# Designing a minibinder against a haloarchaeal receiver domain

A phenylalanine on an exposed helix was the landmark of this site. Isoleucine, threonine and arginine lay beside it, a pair of aspartates sat earlier on the same helix, and a glycine- and threonine-rich loop ran alongside. The target was a response regulator receiver domain-containing protein from Haloarculaceae, and the binder was an 80-residue design that faced it with two helices.

Target sequence: MAIEVLVVDEEADVLDITETFLDRQDGLSVTSEMDPERAAERIIDGECDAVVSDLTMPDLNGLELCQRVREAGREVPFFLFTGRDETEIDDSPGKECVTGFVRKGTGTEQYETLAENIRNAVA

Starting binder: PSEVERRLEEELEEALEEVDEVFEERIREAREENPEGGDPEAEEAIRREDRRLYRRVLRVYARRAREELRRERRKLRRRQ

Backbone model:
Amino acid sequence: MAIEVLVVDEEADVLDITETFLDRQDGLSVTSEMDPERAAERIIDGECDAVVSDLTMPDLNGLELCQRVREAGREVPFFLFTGRDETEIDDSPGKECVTGFVRKGTGTEQYETLAENIRNAVA
Amino acid sequence: PSEVERRLEEELEEALEEVDEVFEERIREAREENPEGGDPEAEEAIRREDRRLYRRVLRVYARRAREELRRERRKLRRRQ
């Protein structure tokens, strides 16, 4: 059975790229959501096995999304996928709620890393 | 060009090749599902989507490369 992954990012182009490359990884089935408020609802309702979320989203950022999900009792693996360096969020409230962090890059290795992290966390 | 610039260009080229491979596979699958040699409308739709994704990767990854280069320059200047 494939791991159901929800990708959250407010940029449509980024969602299309991420879906395309991540869905090629073995054992994953990928859907996307542009609205972090709706993403929170879908995650809390159990619609995915793992989450890959952007950090910088103006209405509800990726750390706030994770915190909301955890406060609702969902322990789903939650990964930040962002252009920011991980050290830029080391002291941020809510960093402890995320399962992991992958930096957005310019190649395809980022999607292999995401897939391996997801498979490891769900196993 | 710097070593960082060269790496970023190589990574972009690899990503664009992957886009082309995805869509070449989709074309092959479309042809196999139609024993009479393919449906030109279906194949053109796939090629249109390929061109669209290709442009998106170019736009997004070029932006990321510029941000990475700016970040590198700021690190060298700012923490003194």
């Amino acid at each position: 059975m494939a791991i159901e992954v929800l990708v959250v990012d407010e940029e449509a182009d980024v969602l299309d790229i991420t879906e395309t490359f991540l869905d090629r990884q073995d054992g994953l089935s990928v859907t996307s959501e542009m609205d972090p408020e709706r993403a929170a609802e879908r995650i809390i309702d159990g619609e995915c096995d793992a989450v890959v979320s952007d950090l910088t989203m103006p209405d509800l950022n990726g750390l706030e999304l994770c915190q909301r999900v955890r406060e609702a009792g969902r322990e789903v693996p939650f990964f930040l996928f962002t252009g920011r360096d991980e050290t830029e969020i080391d002291d941020s409230p809510g960093k402890e709620c995320v399962t992991g962090f992958v930096r957005k890059g310019t190649g395809t290795e980022q999607y292999e890393t995401l897939a391996e992290n997801i498979r490891n966390a769900v196993a | 060009p710097s070593e960082v610039e060269r790496r970023l260009e190589e990574e972009l080229e690899e990503a664009l090749e992957e886009v082309d491979e995805v869509f070449e596979e989709r074309i092959r699958e479309a042809r196999e599902e139609n024993p009479e040699g393919g449906d030109p409308e279906a194949e053109e739709a796939i090629r249109r989507e390929d061109r669209r994704l290709y442009r998106r990767v170019l736009r997004v990854y070029a932006r990321r490369a510029r941000e990475e280069l700016r970040r590198e320059r700021r690190k060298l200047r700012r923490r003194q």

All structures here were computed, and so was every verdict on whether binding rose, fell or held steady; nothing was measured. Each mutant was built from the best design so far, called the incumbent, and compared with it.

## The loop and the face around target F21

The first mutant combined the binder replacements E11Y, E18V, Y61Q and R71Y, for a large predicted loss. In the starting design, binder E11 hydrogen-bonded to target T106, E18 formed a salt bridge with R24, and R71 reached the backbone of G83. Binder Y61 lay against the loop and hydrogen-bonded to target G107, Q110 and Y111. The mutant could not be placed reliably, and with so much changed, no single replacement could be blamed.

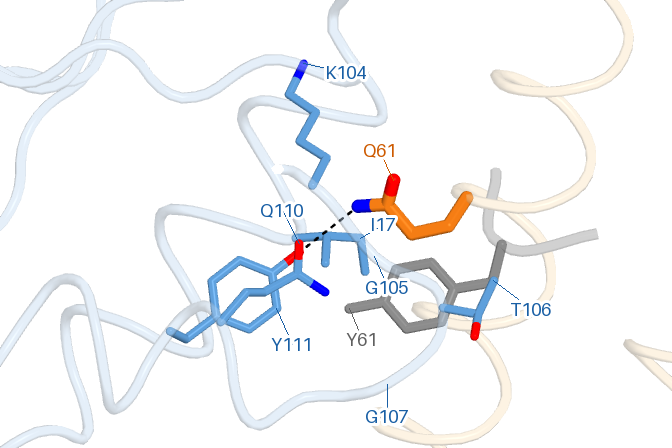
Y61Q near target T106, G107, Q110 and Y111, with the old side chain gray, the new one orange and target residues blue. Throughout, dashed lines are the polar contacts of just the one model drawn; a bond that most other predictions lack is treated as absent in the text.

V22G, E25K, R59M and Y61K together were expected to hurt badly. Binder V22 and E25 had both met target R24, while R59 had paired with target D13. No dependable pose emerged. Placing lysine near an arginine and removing an aspartate's charged partner were both plausible costs, though neither was isolated.

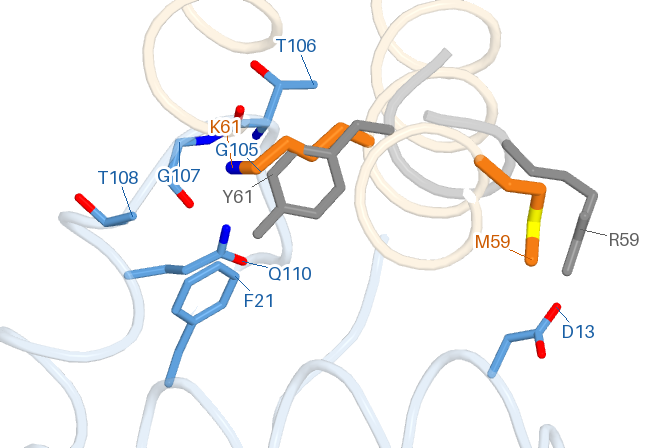
Y61K and R59M laid onto the earlier pose, with target D13, T106, G107 and Q110.

V19R alone brought a large predicted loss. Binder V19 had rested against the ring of target F21, and with arginine there the binding mode became uncertain. A long, charged side chain probably suited that nonpolar contact poorly.

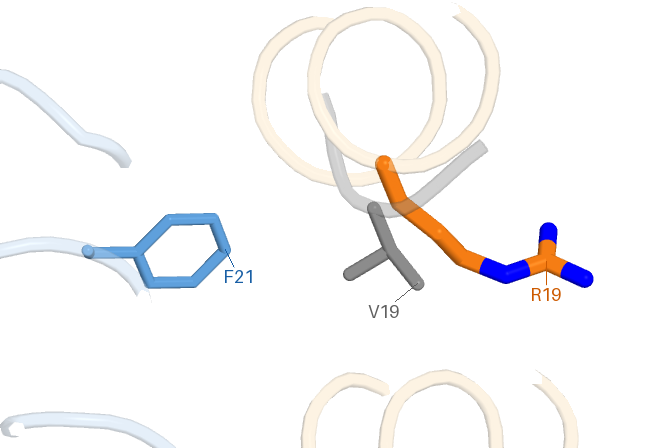
V19R laid onto the earlier pose, beside target F21.

Next came E11Q, L53V, R63E and R71K, also expected to hurt considerably. Binder L53 had covered target D16, I17 and T20, and binder R63 had formed a salt bridge with the target's E11. The complex was not modelled convincingly. R63E could have turned attraction into repulsion, but the other replacements may have contributed.

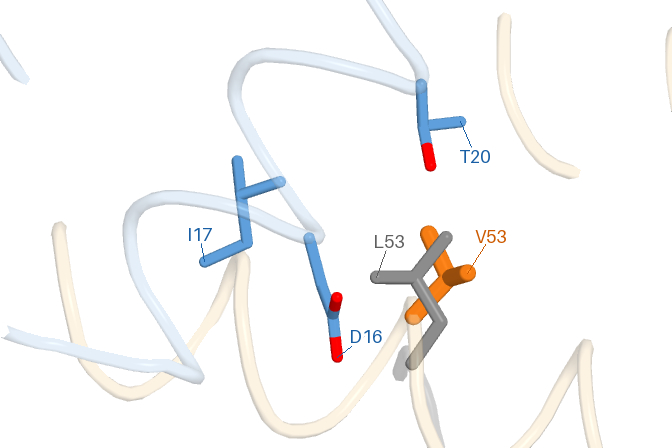
L53V laid onto the earlier pose, with target D16, I17 and T20.

L8H left predicted binding about the same. Histidine touched target T106 just as leucine had, suggesting that this contact did not need a strictly nonpolar side chain.

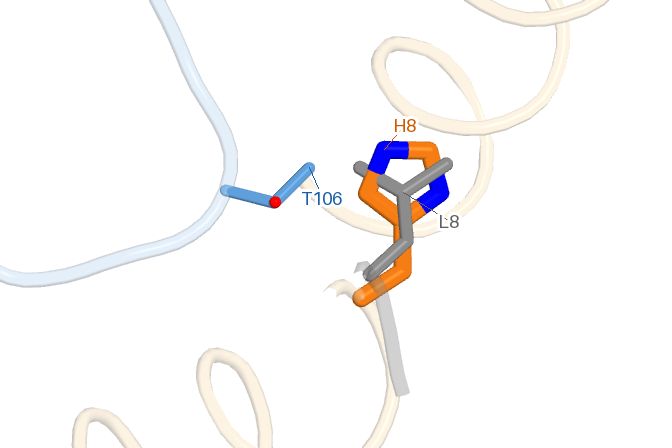
L8H beside target T106.

A15I was likewise predicted to be neutral. Binder A15 had only grazed target F21, T106 and T108, whereas isoleucine made fuller contact with F21 and T108. The extra contact brought no evident benefit, and the starting design remained the incumbent.

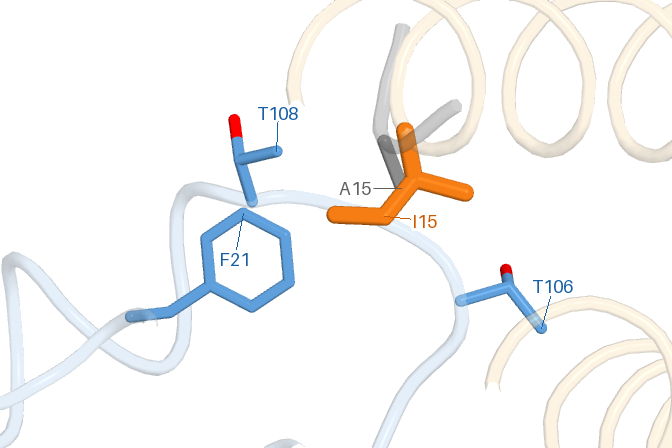
A15I with target F21, T106 and T108.

## The charged ends of the target helix

With E25N, the predicted loss was large. Binder E25 had formed a salt bridge with target R24, and the asparagine mutant had no trustworthy pose. Being shorter and uncharged, asparagine presumably could not supply the same pairing.

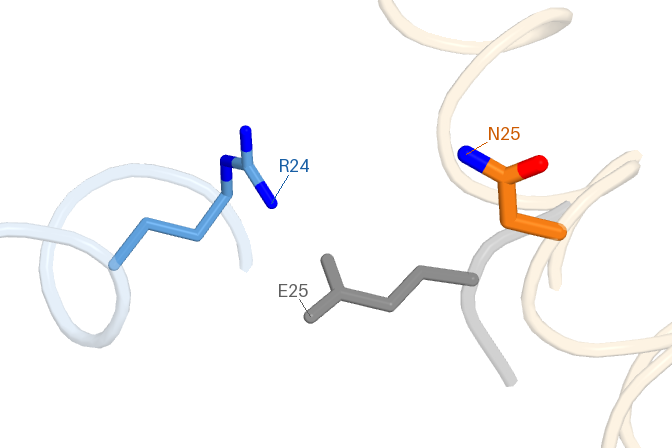
E25N laid onto the earlier pose, near target R24.

E49H was expected to help greatly. Binder E49, on the second helix, had made no lasting contact with the target, while histidine hydrogen-bonded to target D16. The gain may have come from that bond, from removing a negative charge near an acidic patch, or from both. This mutant became the incumbent.

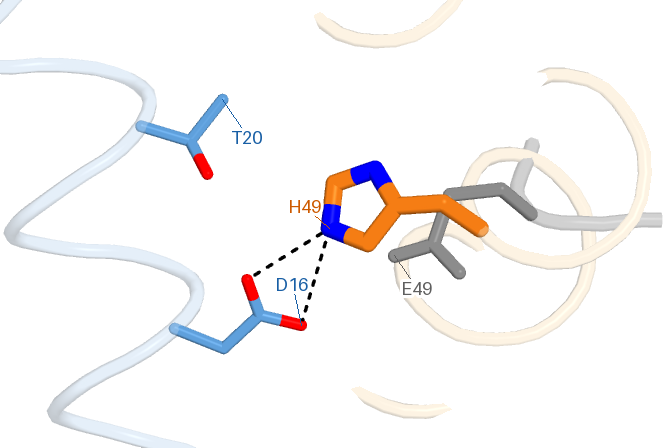
E49H with target D16 and T20.

E21D, E25W, H49L and E68H in combination produced a large predicted loss. In the incumbent, binder E21 and E25 paired with target R24, H49 bonded to D16, and E68 paired with R103. The replacements shortened one acid and removed the other polar groups or charges, and the mutant found no reliable placement. Their separate costs remained unknown.

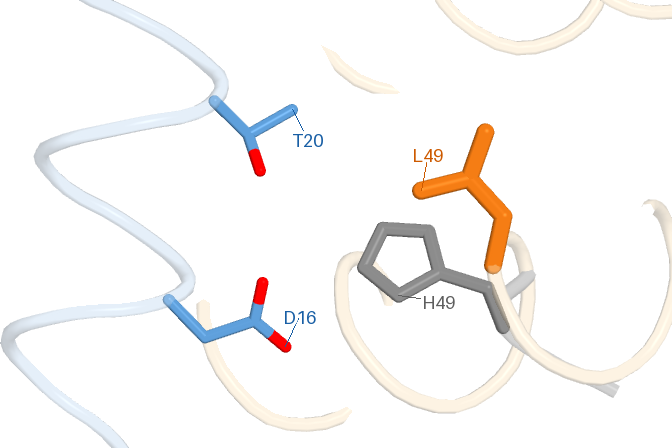
H49L laid onto the earlier pose, with target D16 and T20.

## The hydrophobic center and its polar border

The mutant carrying E11Q, E18Q, V22I and V57I gave a clear predicted gain. Binder Q11 kept the glutamate's hydrogen bond to target T106 and its contact with G107. Q18 traded a salt bridge with target R24 for hydrogen bonds to R24 and T108, while staying against F21.

Each new isoleucine, one carbon larger than valine, also reached target F21. Binder I22 did so while retaining T20 and R24, and I57 while retaining I17. Fuller enclosure of the aromatic ring was a reasonable explanation, but the credit belonged to the set. All four replacements joined H49 in the new incumbent.

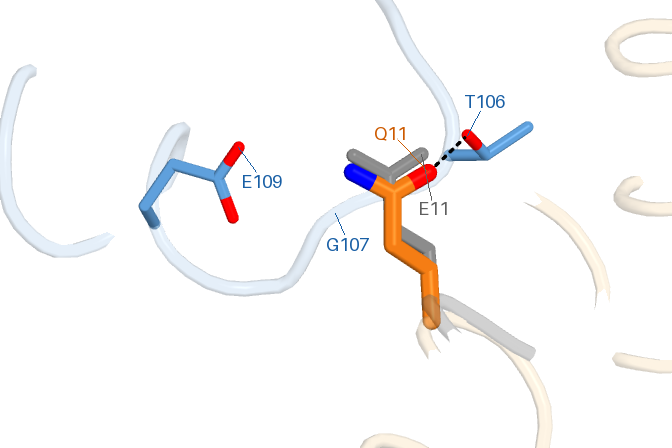
E11Q with target T106, G107 and E109.

V19L, R56K, Y61F and A62T together made no appreciable difference to predicted binding. Binder L19 only brushed target T20 and F21, while K56 preserved arginine's salt bridges to D13 and D16. Binder Y61 had by then been touching only T106, and F61 added I17, G107 and Y111. Position 62 stayed out of contact.

Elsewhere, binder R64 gained a hydrogen bond to target Q110, while H49 lost its bond to D16 and Q11 and I22 lost some packing. Gains and losses may have cancelled, and the incumbent was kept.

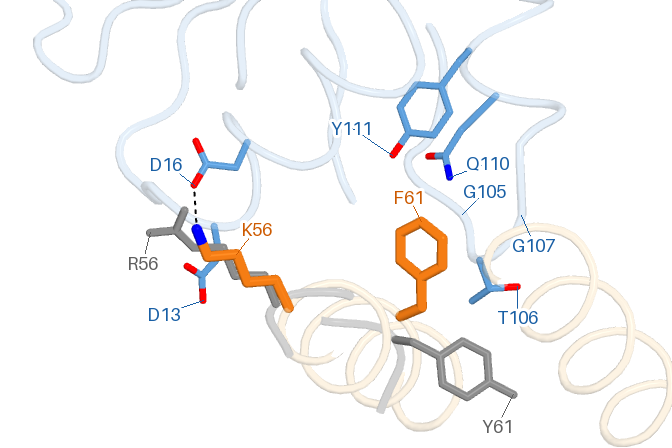
R56K and Y61F with target D13, D16, T106, G107 and Y111.

A large predicted loss followed Q18Y, V19I, Y61L and R63F. Binder Q18 had bonded to target R24 and T108, V19 had touched F21, Y61 had touched T106, and R63 had paired with target E11. Bulky rings in place of Q18 and R63 might have disrupted those polar contacts, but the pose was too uncertain to tell.

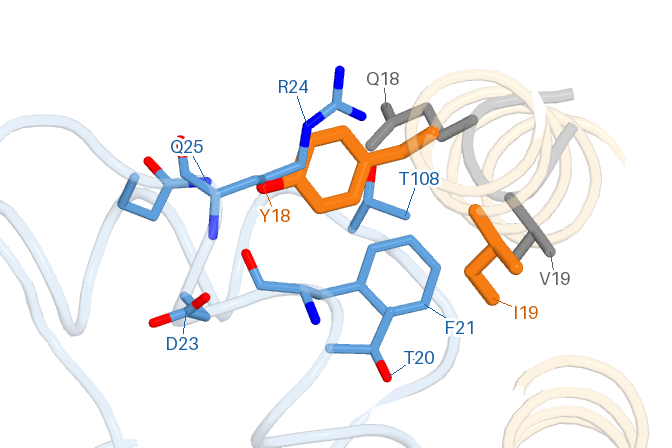
Q18Y and V19I laid onto the earlier pose, with target T20, F21, R24 and T108.

Y61L by itself was expected to hurt, though less severely. Leucine kept the contact with target T106 and added I17. Around it the interface shifted: some contacts formed, but binder Q11 lost target G107, L53 lost I17, and H49 lost its bond to D16. Since phenylalanine had been tolerated within a combination, an aromatic ring may have mattered more here than tyrosine's hydroxyl.

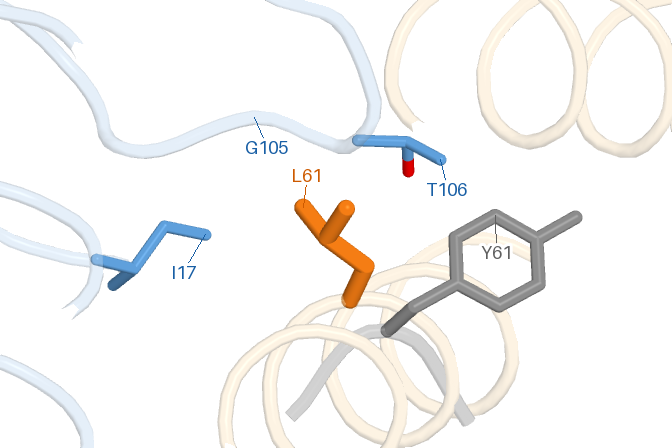
Y61L with target I17, G105 and T106.

Combining L8F, I22L, Y61F and E68T was expected to hurt substantially. Binder L8 and Y61 had both touched target T106, I22 had spanned T20, F21 and R24, and E68 had only skimmed R103. No credible pose remained to explain the result. Y61F had already appeared in a neutral mutant, so the other replacements, or the combination itself, were likelier causes.

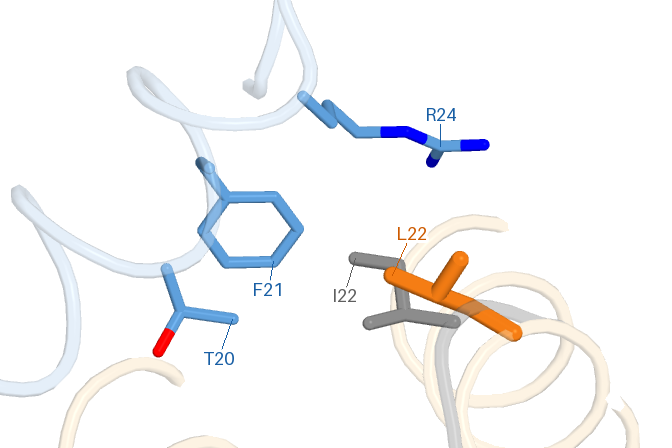
I22L laid onto the earlier pose, with target T20, F21 and R24.

## The second helix and the contacts along target I17 to F21

L53V, now tested alone, gave a plain predicted loss. Leucine had lain across target D16, I17 and T20, whereas the shorter valine lost I17 and scarcely reached the others. Binder Y61 gained a hydrogen bond to the G107 backbone, but R64 lost its packing against G105 and R71 its salt bridge to D85. Leucine's reach appeared to matter more than hydrophobicity alone.

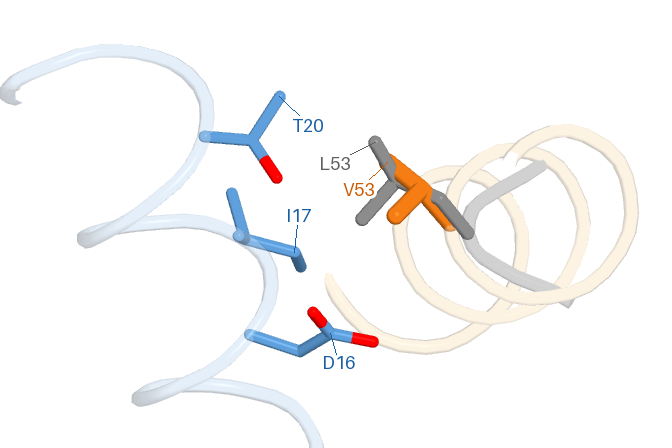
L53V with target D16, I17 and T20.

For P40G, the predicted loss was large. Neither residue made a persistent target contact, and the small shifts around binder I22, R64 and R71 did not explain the result. Proline restricts the backbone while glycine frees it, so the replacement may have loosened the binder's own fold.

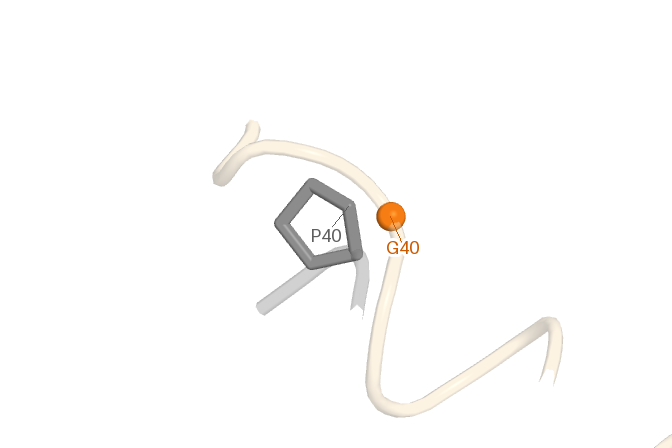
P40G, with no target residue close enough to be drawn.

V19N was expected to hurt greatly. Valine had rested on target F21, and the asparagine mutant could not be positioned with confidence. Asparagine is close to valine in size, so polarity was the likelier problem. That reading also fitted the loss with arginine and the tolerance of leucine within a combination.

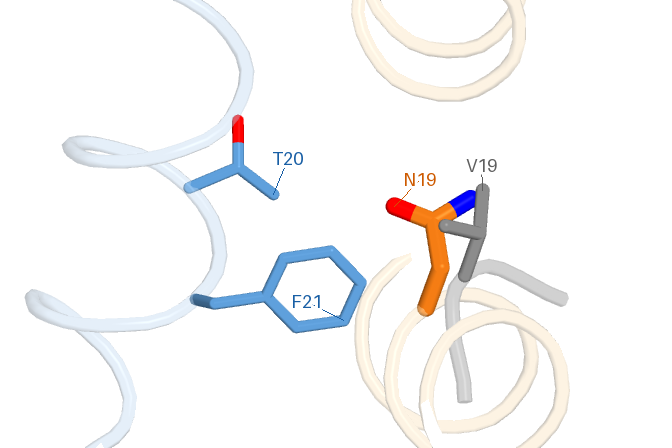
V19N laid onto the earlier pose, with target T20 and F21.

## What the target asked of a binder

The best design carried E11Q, E18Q, V22I, E49H and V57I. It had a confidently modelled interface and a large predicted gain over the start.

Final binder: PSEVERRLEEQLEEALEQVDEIFEERIREAREENPEGGDPEAEEAIRRHDRRLYRRILRVYARRAREELRRERRKLRRRQ

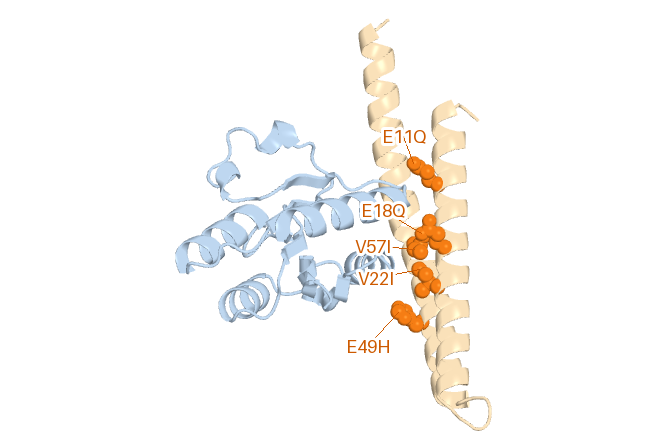
The whole final complex, with the target pale blue, the binder pale orange and the side chains that differ from the start as orange spheres.

The predictions favored a nonpolar center over target I17, T20 and F21, supplied by binder V19, I22, L53, I57 and V60. Position 19 preferred a nonpolar side chain and position 53 needed leucine's reach, while the isoleucines were supported only as part of a set. At the loop, binder position 61 favored an aromatic ring over leucine, and Q11 hydrogen-bonded to target T106.

Around that center, they favored complementary polar groups. Binder H49, the only replacement that helped on its own, met target D16. Binder R56, R59 and R63 faced the acidic patch of target E11, D13 and D16, and R71 paired with D85. Binder Q18 and E21 engaged target R24. E25 was also worth keeping, given the predicted loss with asparagine, although its salt bridge was absent from the final model.

The predictions argued against arginine or asparagine at binder position 19, a return to glutamate at 49, valine at 53 and leucine at 61. They also disfavored glycine in place of P40, even though that proline made no steady contact with the target.